# Nanobody mutants against a YfhL family ferredoxin

The starting design is a 122-residue nanobody (VHH) modelled against a YfhL family 4Fe-4S dicluster ferredoxin from Pseudomonadota. Every structure and outcome here comes from computation, and no affinity has been measured.

Target sequence: MALIITDECINCDVCEPECPNDAISMGEEIYQIDPLKCTECVGHFDEPQCQQVCPVSCIPQDPQWRESREALHAKYLALQARRPESGAGDGGREQDGAAAHDPRPVSQAGR

Starting design: QVQLQESGGGLVQPGGSLRLSCSASGSTSGIIAEGWYRQALGKQRELVANINSRGRLYYIDSVKGRFTISRDNAKNMVYLQMNSLKPEDTAVYFCNALVRESPGYYHIDTYWGQGTQVTVSS

In silico complex, binder last:
């Protein structure tokens, strides 16, 4: 289940840097969470980090999108697999298209 | 464990300035956000200014342009420069730190100082 930011948000941007899946961004009026990227931090942390840092406590679970812990872990694995160098979380999208060829060991950037 | 200590409060006339300081000690490497809150008599504590884990600054509208939050990481100090003070700024000011505890918990704890009184009156 994804978390959701409610309209009590004050736009302080404390939550955005704490998301391990980069699911949080500024929307038209308040910050928003991309439910396709939100795992409730399953796979990275024991508890949702964004929820813990919000000074106005406006980040509840989204009641429209219930997911079991097993489903959230599967989502985490699927998100990791979309990265070319899965595992370490390296290889942000901008690097992925580069490539001609890289003779270096894949401990790159290096990974 | 983080300990926070505020200083720099006092009595000042409208239009005056004060600089609040917050000293952090203990296990400070886990600090991910720091800020200032205030609580006026009979009111709820409210956020005034904050620094997030990427160093981005936030201010509530009523203090924007008058207050400046800053951090000196080498000294583990956070400051609130308060200019053009108004009677409405009278409150106890608290510094605050959010700390991600070591691996194994990944819990974020909130720490508060004891508070320092700021009084703006003619």
């Amino acid at each position: 289940m994804a978390l959701i930011i409610t309209d009590e948000c004050i736009n302080c941007d404390v939550c955005e840097p704490e998301c391990p899946n980069d699911a949080i961004s500024m929307g038209e009026e308040i910050y928003q969470i991309d439910p396709l990227k939100c795992t409730e931090c399953v796979g990275h942390f024991d508890e949702p980090q964004c929820q813990q840092v919000c000074p106005v406590s406006c980040i509840p679970q989204d009641p429209q999108w219930r997911e079991s812990r097993e489903a959230l872990h599967a989502k985490y694995l699927a998100l990791q697999a979309r990265r070319p160098e899965s595992g370490a979380g390296d290889g942000g999208r901008e690097q992925d298209g580069a490539a001609a060829h890289d003779p270096r060991p894949v401990s790159q950037a290096g990974r | 464990q983080v300990q926070l200590q505020e200083s720099g409060g006092g009595l000042v006339q409208p239009g005056g300035s004060l600089r609040l300081s917050c000293s952090a000690s203990g296990s400070t490497s886990g600090i991910i956000a720091e800020g200032w809150y205030r609580q006026a008599l009979g009111k709820q504590r409210e956020l005034v200014a904050n620094i997030n884990s990427r160093g981005r600054l936030y201010y509530i509208d009523s203090v924007k342009g008058r207050f400046t939050i800053s951090r000196d990481n080498a000294k583990n100090m956070v400051y609130l420069q308060m200019n053009s003070l108004k009677p409405e700024d009278t409150a106890v000011y608290f510094c605050n730190a959010l700390v991600r505890e070591s691996p194994g918990y990944y819990h974020i704890d909130t720490y508060w100082g004891q508070g320092t009184q700021v009084t703006v009156s003619s």

Numbering runs sequentially along each chain, without an antibody scheme. The binder's CDR2 lies along the target's Ile10 to Glu18. CDR3 meets the target's Phe45 to Val53 and also reaches its Glu18, while framework Leu47 rests on the target's Pro55. Each mutant is made from, and compared with, the best design so far.

## p.Tyr106Gly

The binder's Tyr106, in CDR3, leans on the target's Phe45 and hydrogen-bonds through its backbone to Gln49. With glycine there, predicted binding is stronger, and this becomes the best design so far.

Gly106 makes backbone bonds to the target's Gln49 and Gln52. Binder Tyr105 now engages the target's Asp46 and Glu47, although binder His107 loses its bond to Gln52. Glycine probably lets the loop settle into a better shape.

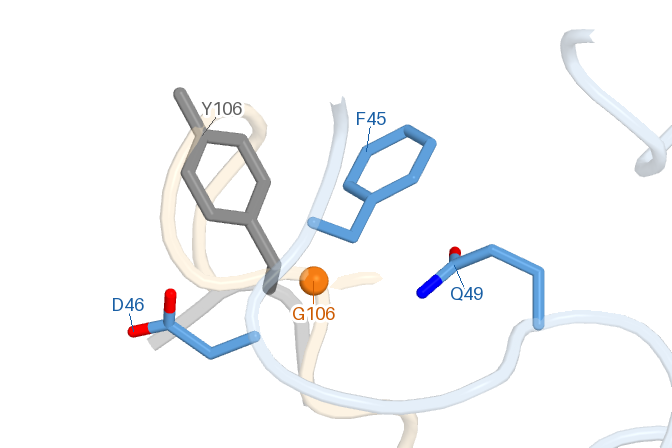
p.Tyr106Gly beside target Phe45, Asp46 and Gln49, with the old side chain gray, the new one orange and target residues blue. In every panel, a dashed line is a polar contact in that particular model; the description keeps to bonds found in a majority of the models.

## p.Tyr58Lys and p.Gly106Pro

Binder Tyr58, in CDR2, covers the target's Ile10, Asn11 and Cys12 and bonds to the Ile10 backbone. Gly106 holds the target's Gln49 and Gln52. This mutant ranks far lower and is dropped.

No reliable pose emerges. Lysine lacks a flat ring, and proline stiffens the backbone and removes its NH, so either could be responsible.

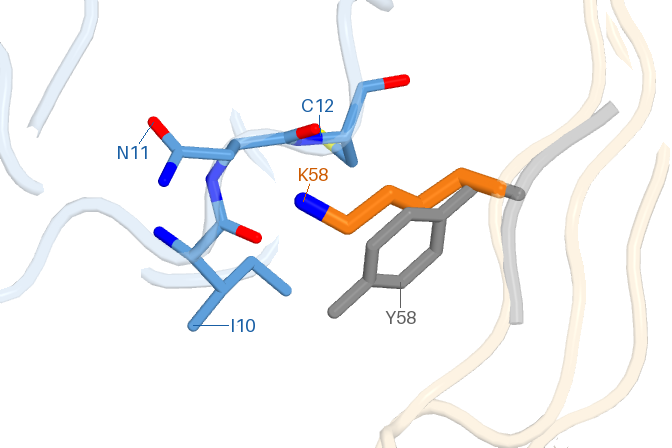
p.Tyr58Lys overlaid on the earlier pose, near target Ile10, Asn11 and Cys12.

## p.Gly106Asn

Asparagine replaces the binder glycine whose backbone bonds to the target's Gln49 and Gln52. Predicted binding is weaker, so glycine stays.

Asn106 touches the target's Phe45 but keeps only the Gln49 bond, and binder Tyr105 loses its bond to the target's Glu47. A side chain here seems to disturb the loop's fit.

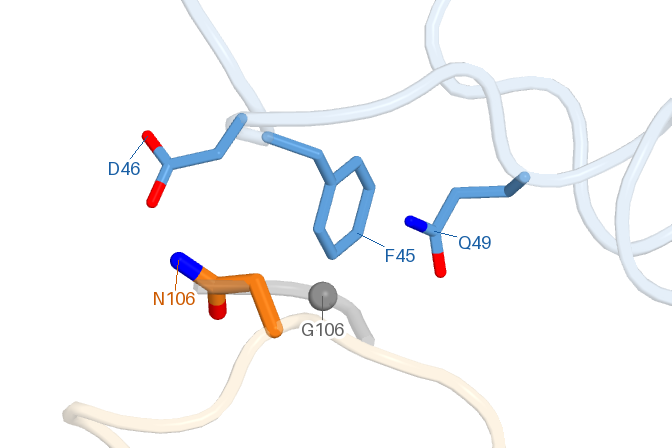
p.Gly106Asn with target Phe45, Asp46 and Gln49.

## p.Tyr58Leu and p.Ile108Arg

Binder Tyr58 lies over the target's Ile10 to Cys12. Ile108, in CDR3, nestles against the target's Gln49, Gln52 and Val53, with a backbone bond to Gln52. Predicted binding is greatly reduced, and neither mutation is kept.

The complex cannot be placed with confidence. Losing the ring or putting a charge against the target's Val53 could each explain this.

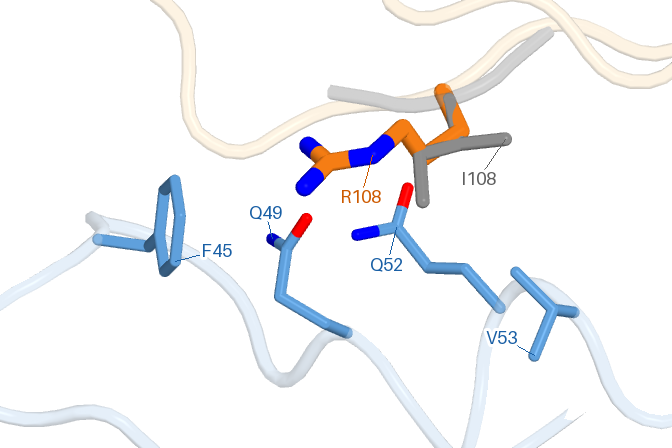
p.Ile108Arg overlaid on the earlier pose, among target Phe45, Gln49, Gln52 and Val53.

## p.Arg54Ile

The binder's Arg54, in CDR2, rests against the target's Pro17. Predicted binding is essentially unchanged with isoleucine, and arginine is retained.

The pose shifts, but Ile54 still meets Pro17, suggesting that this contact needs no charge.

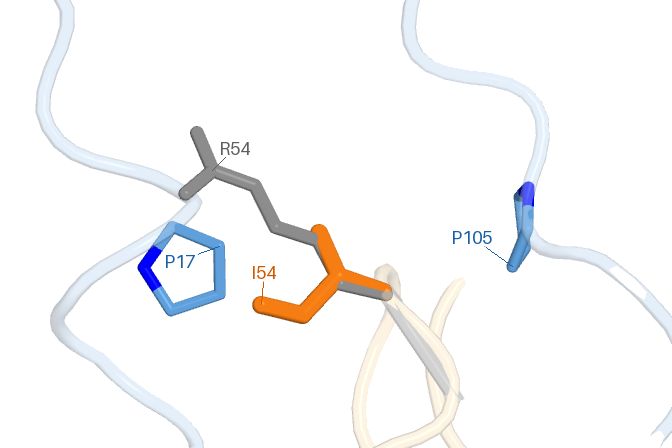
p.Arg54Ile near target Pro17 and Pro105, with the old binder overlaid on the new pose.

## p.Ser53Arg and p.Leu98Arg

Binder Ser53, in CDR2, hydrogen-bonds to the target's Glu18, and Leu98, in CDR3, contacts the target's Val53. The double mutant ranks much lower and is set aside.

Its placement is uncertain. Arginine may suit the nonpolar contact with Val53 poorly, but the pair does not isolate that effect.

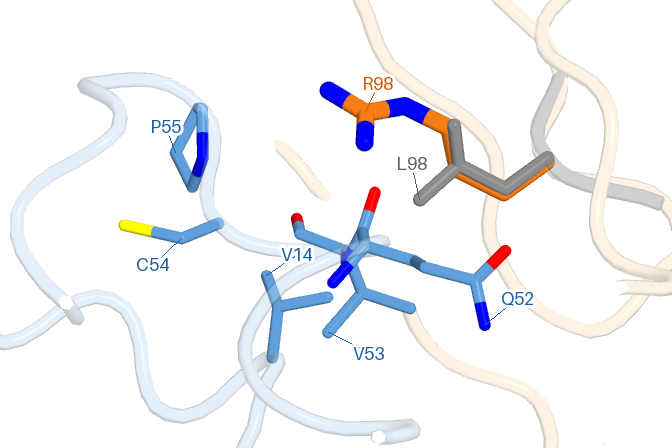
p.Leu98Arg overlaid on the earlier pose, with target Val14, Gln52, Val53, Cys54 and Pro55.

## p.Ser53Tyr

Tyrosine takes the place of the binder serine that bonds to the target's Glu18. Predicted binding is far weaker, so serine remains.

There is no dependable pose to inspect. A rigid, uncharged ring may fit badly beside the target's Pro17 and acidic Glu18.

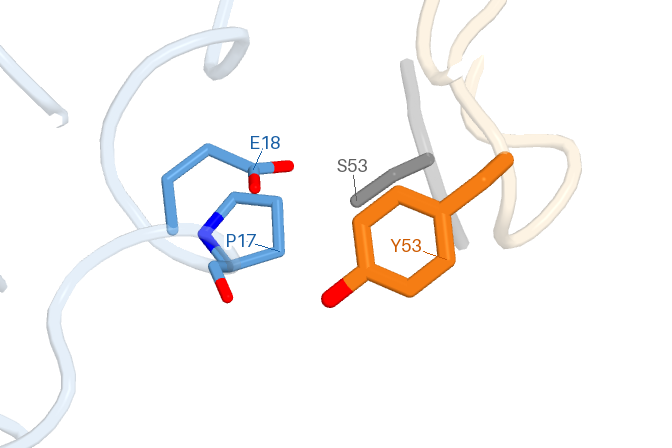
p.Ser53Tyr overlaid on the earlier pose, beside target Pro17 and Glu18.

## p.Gly104Ala

Binder Gly104, in CDR3, only grazes the target's His44, Phe45 and Asp46. The alanine mutant ranks about level and is not adopted.

Although the pose moves, Ala104 stays just as peripheral, which probably explains the indifference.

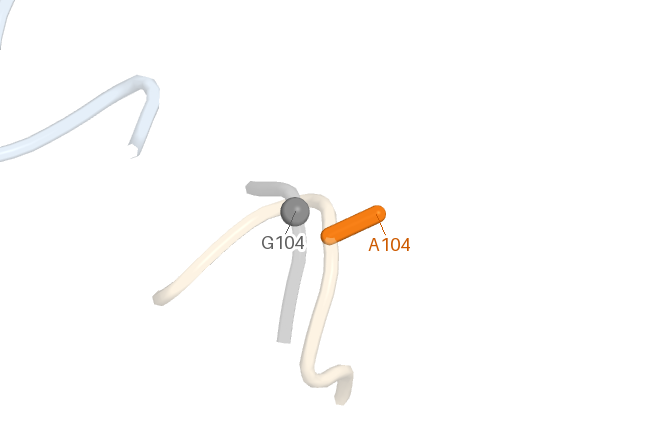
p.Gly104Ala with the old binder overlaid on the new pose and no target residue near enough to draw.

## p.Ala33Leu and p.Gly106Asn

The binder's Ala33, in CDR1, lightly brushes the target's Val14, while Gly106 bonds to the target's Gln49 and Gln52. Together the mutations leave predicted binding sharply reduced, and both are discarded.

No trustworthy pose is found. Asn106 alone costs less, so Leu33 probably adds a penalty, perhaps through crowding.

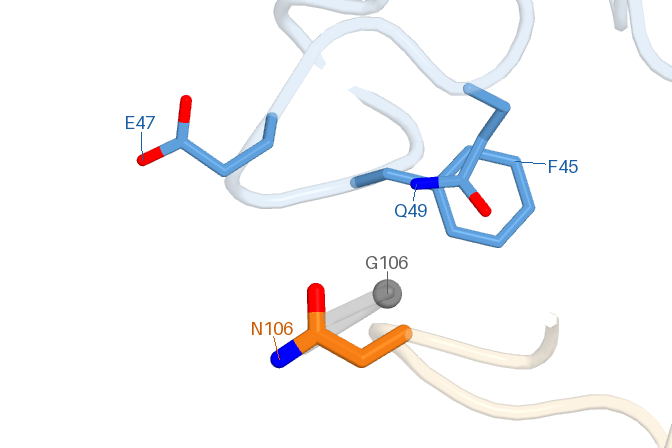
p.Gly106Asn with target Phe45, Glu47 and Gln49.

## p.Tyr58Trp and p.Tyr105Ser

Binder Tyr58 spans the target's Ile10 to Cys12. Tyr105 contacts the target's Asp46, pairs with its backbone and hydrogen-bonds to Glu47. Predicted binding is improved, and both mutations join the best design so far.

Trp58 lies against the target's Ile10 and Cys12, without the Asn11 contact or the Ile10 bond. Ser105 keeps the Asp46 interactions but not the Glu47 bond. The broader indole may cover its patch better, but the contacts do not explain the gain, and neither mutation can be credited alone.

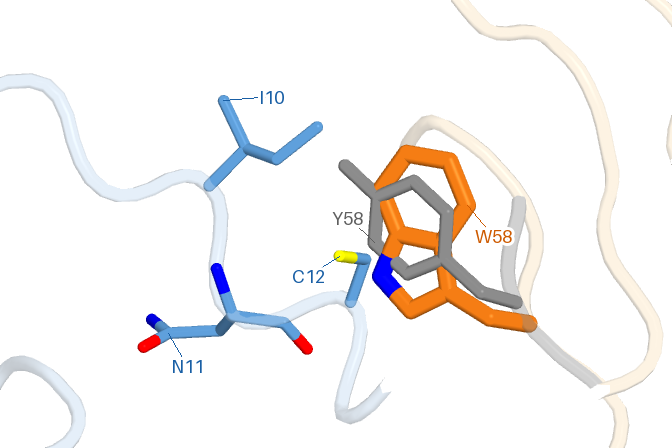
p.Tyr58Trp against target Ile10, Asn11 and Cys12.

## p.Asn52Ser

The binder's Asn52, in CDR2, hydrogen-bonds to the backbone of the target's Asp13. With serine the design ranks far lower, so asparagine stays.

Ser52 still bonds to Asp13, though no longer to its backbone. Binder Ile32, Ala33 and Arg54 gain contacts with the target's Glu18, Val14 and Glu16, respectively. Meanwhile binder Ser53 loses its Glu18 bond, Arg56 its Asp13 salt bridge and Trp58 its Cys12 contact. Asparagine appears to hold CDR2 in register.

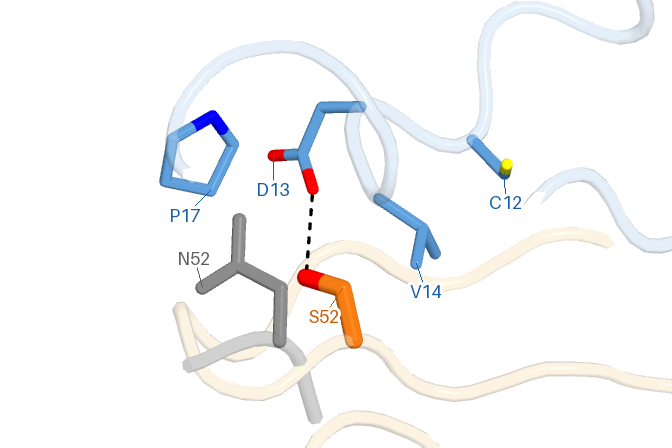
p.Asn52Ser with target Cys12, Asp13, Val14 and Pro17.

## p.Gly106Ala

This mutation adds a methyl group to binder Gly106, the backbone partner of the target's Gln49 and Gln52. Predicted binding is much weaker, and glycine is kept.

Ala106 preserves those bonds and touches the target's Phe45, Asp46 and Glu47. However, binder Ser105 loses its hold on Asp46, and His107 trades its Glu47 bond for one to Gln52. Even a small side chain seems to displace the neighboring residues.

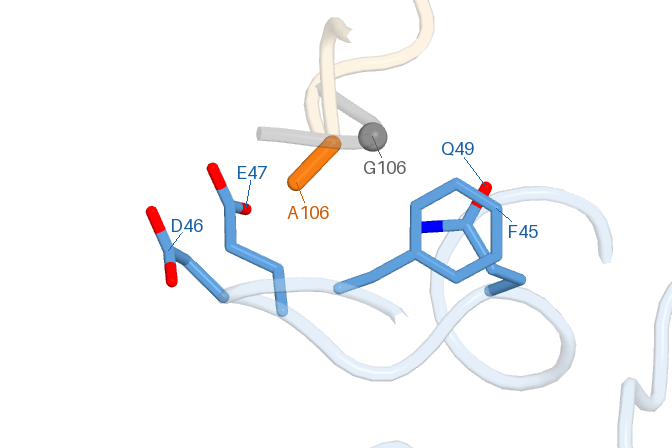
p.Gly106Ala among target Phe45, Asp46, Glu47 and Gln49.

## p.Arg54Phe

Phenylalanine replaces binder Arg54 against the target's Pro17. The ranking hardly moves, and the mutation is not carried forward.

Phe54 maintains the contact in a shifted pose. Pro17 apparently accepts quite different side chains as partners.

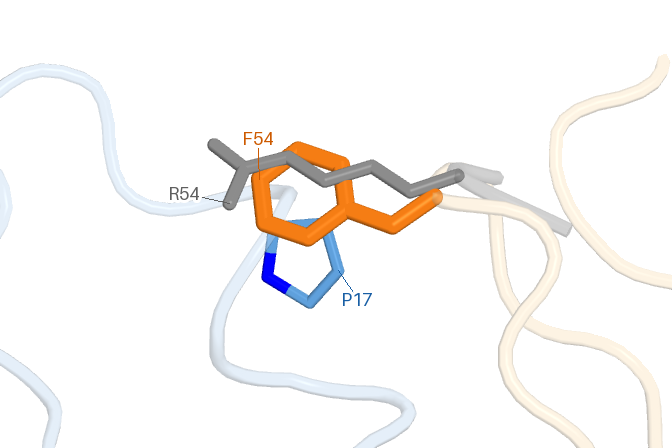
p.Arg54Phe beside target Pro17.

## p.Arg100Tyr

Binder Arg100, in CDR3, forms a salt bridge with the target's Glu18 and a hydrogen bond with Gln49. Tyrosine leaves predicted binding greatly reduced and is dropped.

The model finds no convincing pose. Arginine links both target segments, and a neutral ring probably cannot substitute.

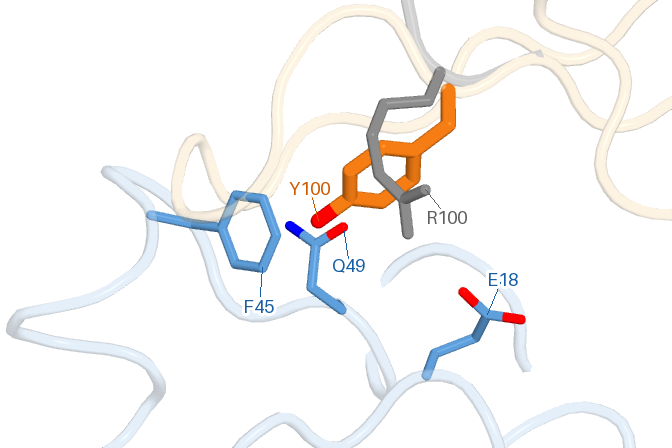
p.Arg100Tyr overlaid on the earlier pose, near target Glu18, Phe45 and Gln49.

## p.Gly104Ser

The binder's Gly104 sits at the fringe of the target's His44 to Asp46. Serine makes no appreciable difference to predicted binding, so glycine stays.

Ser104 is equally remote, and its hydroxyl seems to find no partner.

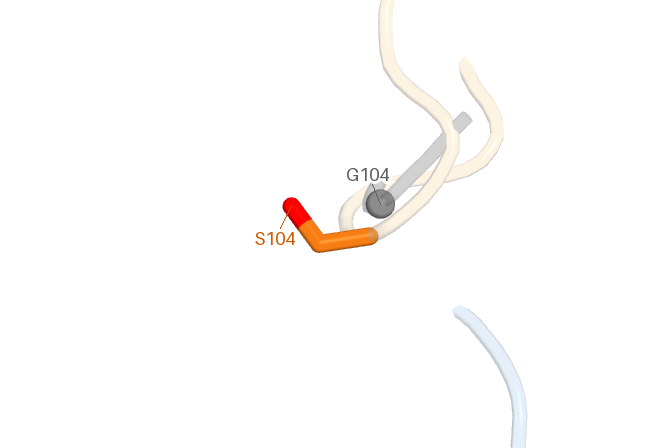
p.Gly104Ser, with no target residue close enough to show.

## p.Arg56Thr and p.Gly104Asp

Binder Arg56, in CDR2, lies against the target's Asp13 and forms a salt bridge with it, while Gly104 skims the target's His44 to Asp46. This mutant ranks about the same and is not taken up.

Both new residues make only marginal contact. The salt bridge therefore looks dispensable, unless the mutations offset each other.

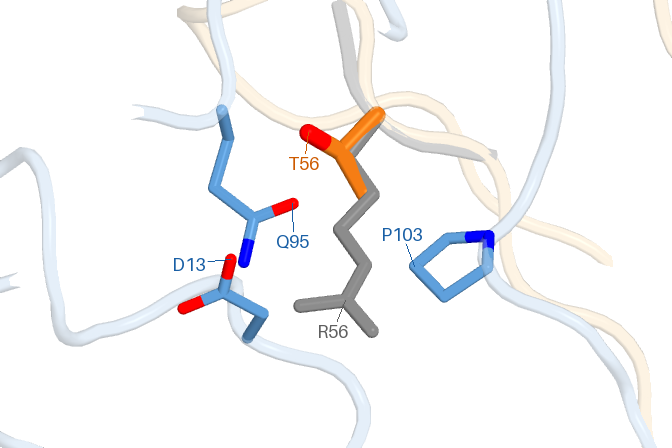
p.Arg56Thr with target Asp13, Gln95 and Pro103, the old binder overlaid on the new pose.

## p.Asn50Thr and p.Ser53Arg

The binder's Asn50, in CDR2, scarcely reaches the target's Val14, and Ser53 bonds to the target's Glu18. Predicted binding is stronger, making this the best design so far.

The pose shifts, with Thr50 only brushing the target's Cys12 and Val14. Arg53 forms salt bridges with the target's Glu18 and Glu94, bonds to the backbones of Pro17 and Glu94, and touches Gly92 and Arg93. Binder Ile31 and Ile32 gain contacts with the target's Arg93 and Glu18, respectively.

A flexible, positive side chain between acidic residues is a plausible explanation, though Thr50 may contribute. This also points to Arg98 as the likelier problem in the earlier pairing with Arg53.

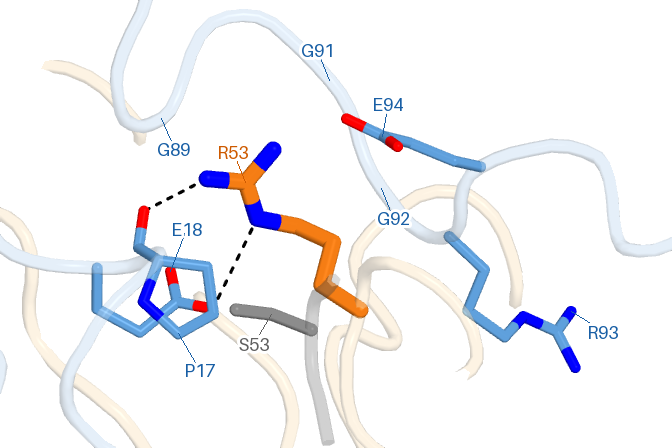
p.Ser53Arg with target Pro17, Glu18 and nearby residues from Gly89 to Glu94, the old binder overlaid on the new pose.

## p.Arg100Tyr and p.His107Tyr

Binder Arg100 bridges the target's Glu18 and Gln49, and His107 touches and hydrogen-bonds to the target's Glu47. The mutant ranks far lower, and neither mutation is retained.

Its pose is unreliable. Tyr100 alone causes a large drop in an earlier design, so the effect of Tyr107 remains unknown.

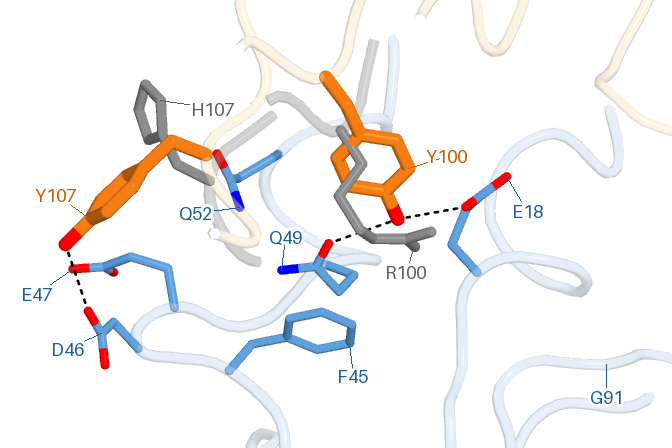
p.Arg100Tyr and p.His107Tyr with target Glu18, Phe45 to Glu47, Gln49, Gln52 and Gly91.

## The final design

The best design overall carries p.Asn50Thr, p.Ser53Arg, p.Tyr58Trp, p.Tyr105Ser and p.Tyr106Gly. It ranks far higher than the starting design, and its predicted interface is confident.

Final sequence: QVQLQESGGGLVQPGGSLRLSCSASGSTSGIIAEGWYRQALGKQRELVATINRRGRLWYIDSVKGRFTISRDNAKNMVYLQMNSLKPEDTAVYFCNALVRESPGSGHIDTYWGQGTQVTVSS

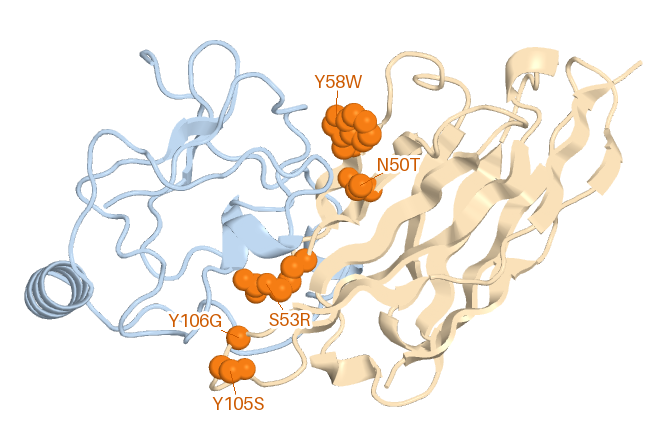
The final complex, with the target pale blue, the binder pale orange and side chains that differ from the start as orange spheres.

## What this target wants from a binder

Along the target's Ile10 to Glu18, the predictions favor an aromatic ring at binder position 58, Asn52 bonded to the Asp13 backbone, and positive charge facing Glu18. Arg100 supplies that charge, as does Arg53, which is favored together with Thr50.

The final pose also engages the target's Arg93 to Asp96 through binder Ile31, Glu34, Arg53, Arg54, Arg71, Asn73 and Asn76. That glycine-rich, charged tail may be flexible, so these contacts deserve caution.

Along the target's Asp46 to Val53, the predictions favor backbone hydrogen bonds from binder positions 105, 106 and 108, with glycine at 106. Nonpolar Leu98 and Ile108 cover the target's Val53, and arginine at either ranks much lower, although it is only tested alongside another mutation.

Binder positions 54 and 104, and probably 56, tolerate change. The predictions argue against a side chain at 106, serine at 52, and tyrosine at 53 or 100.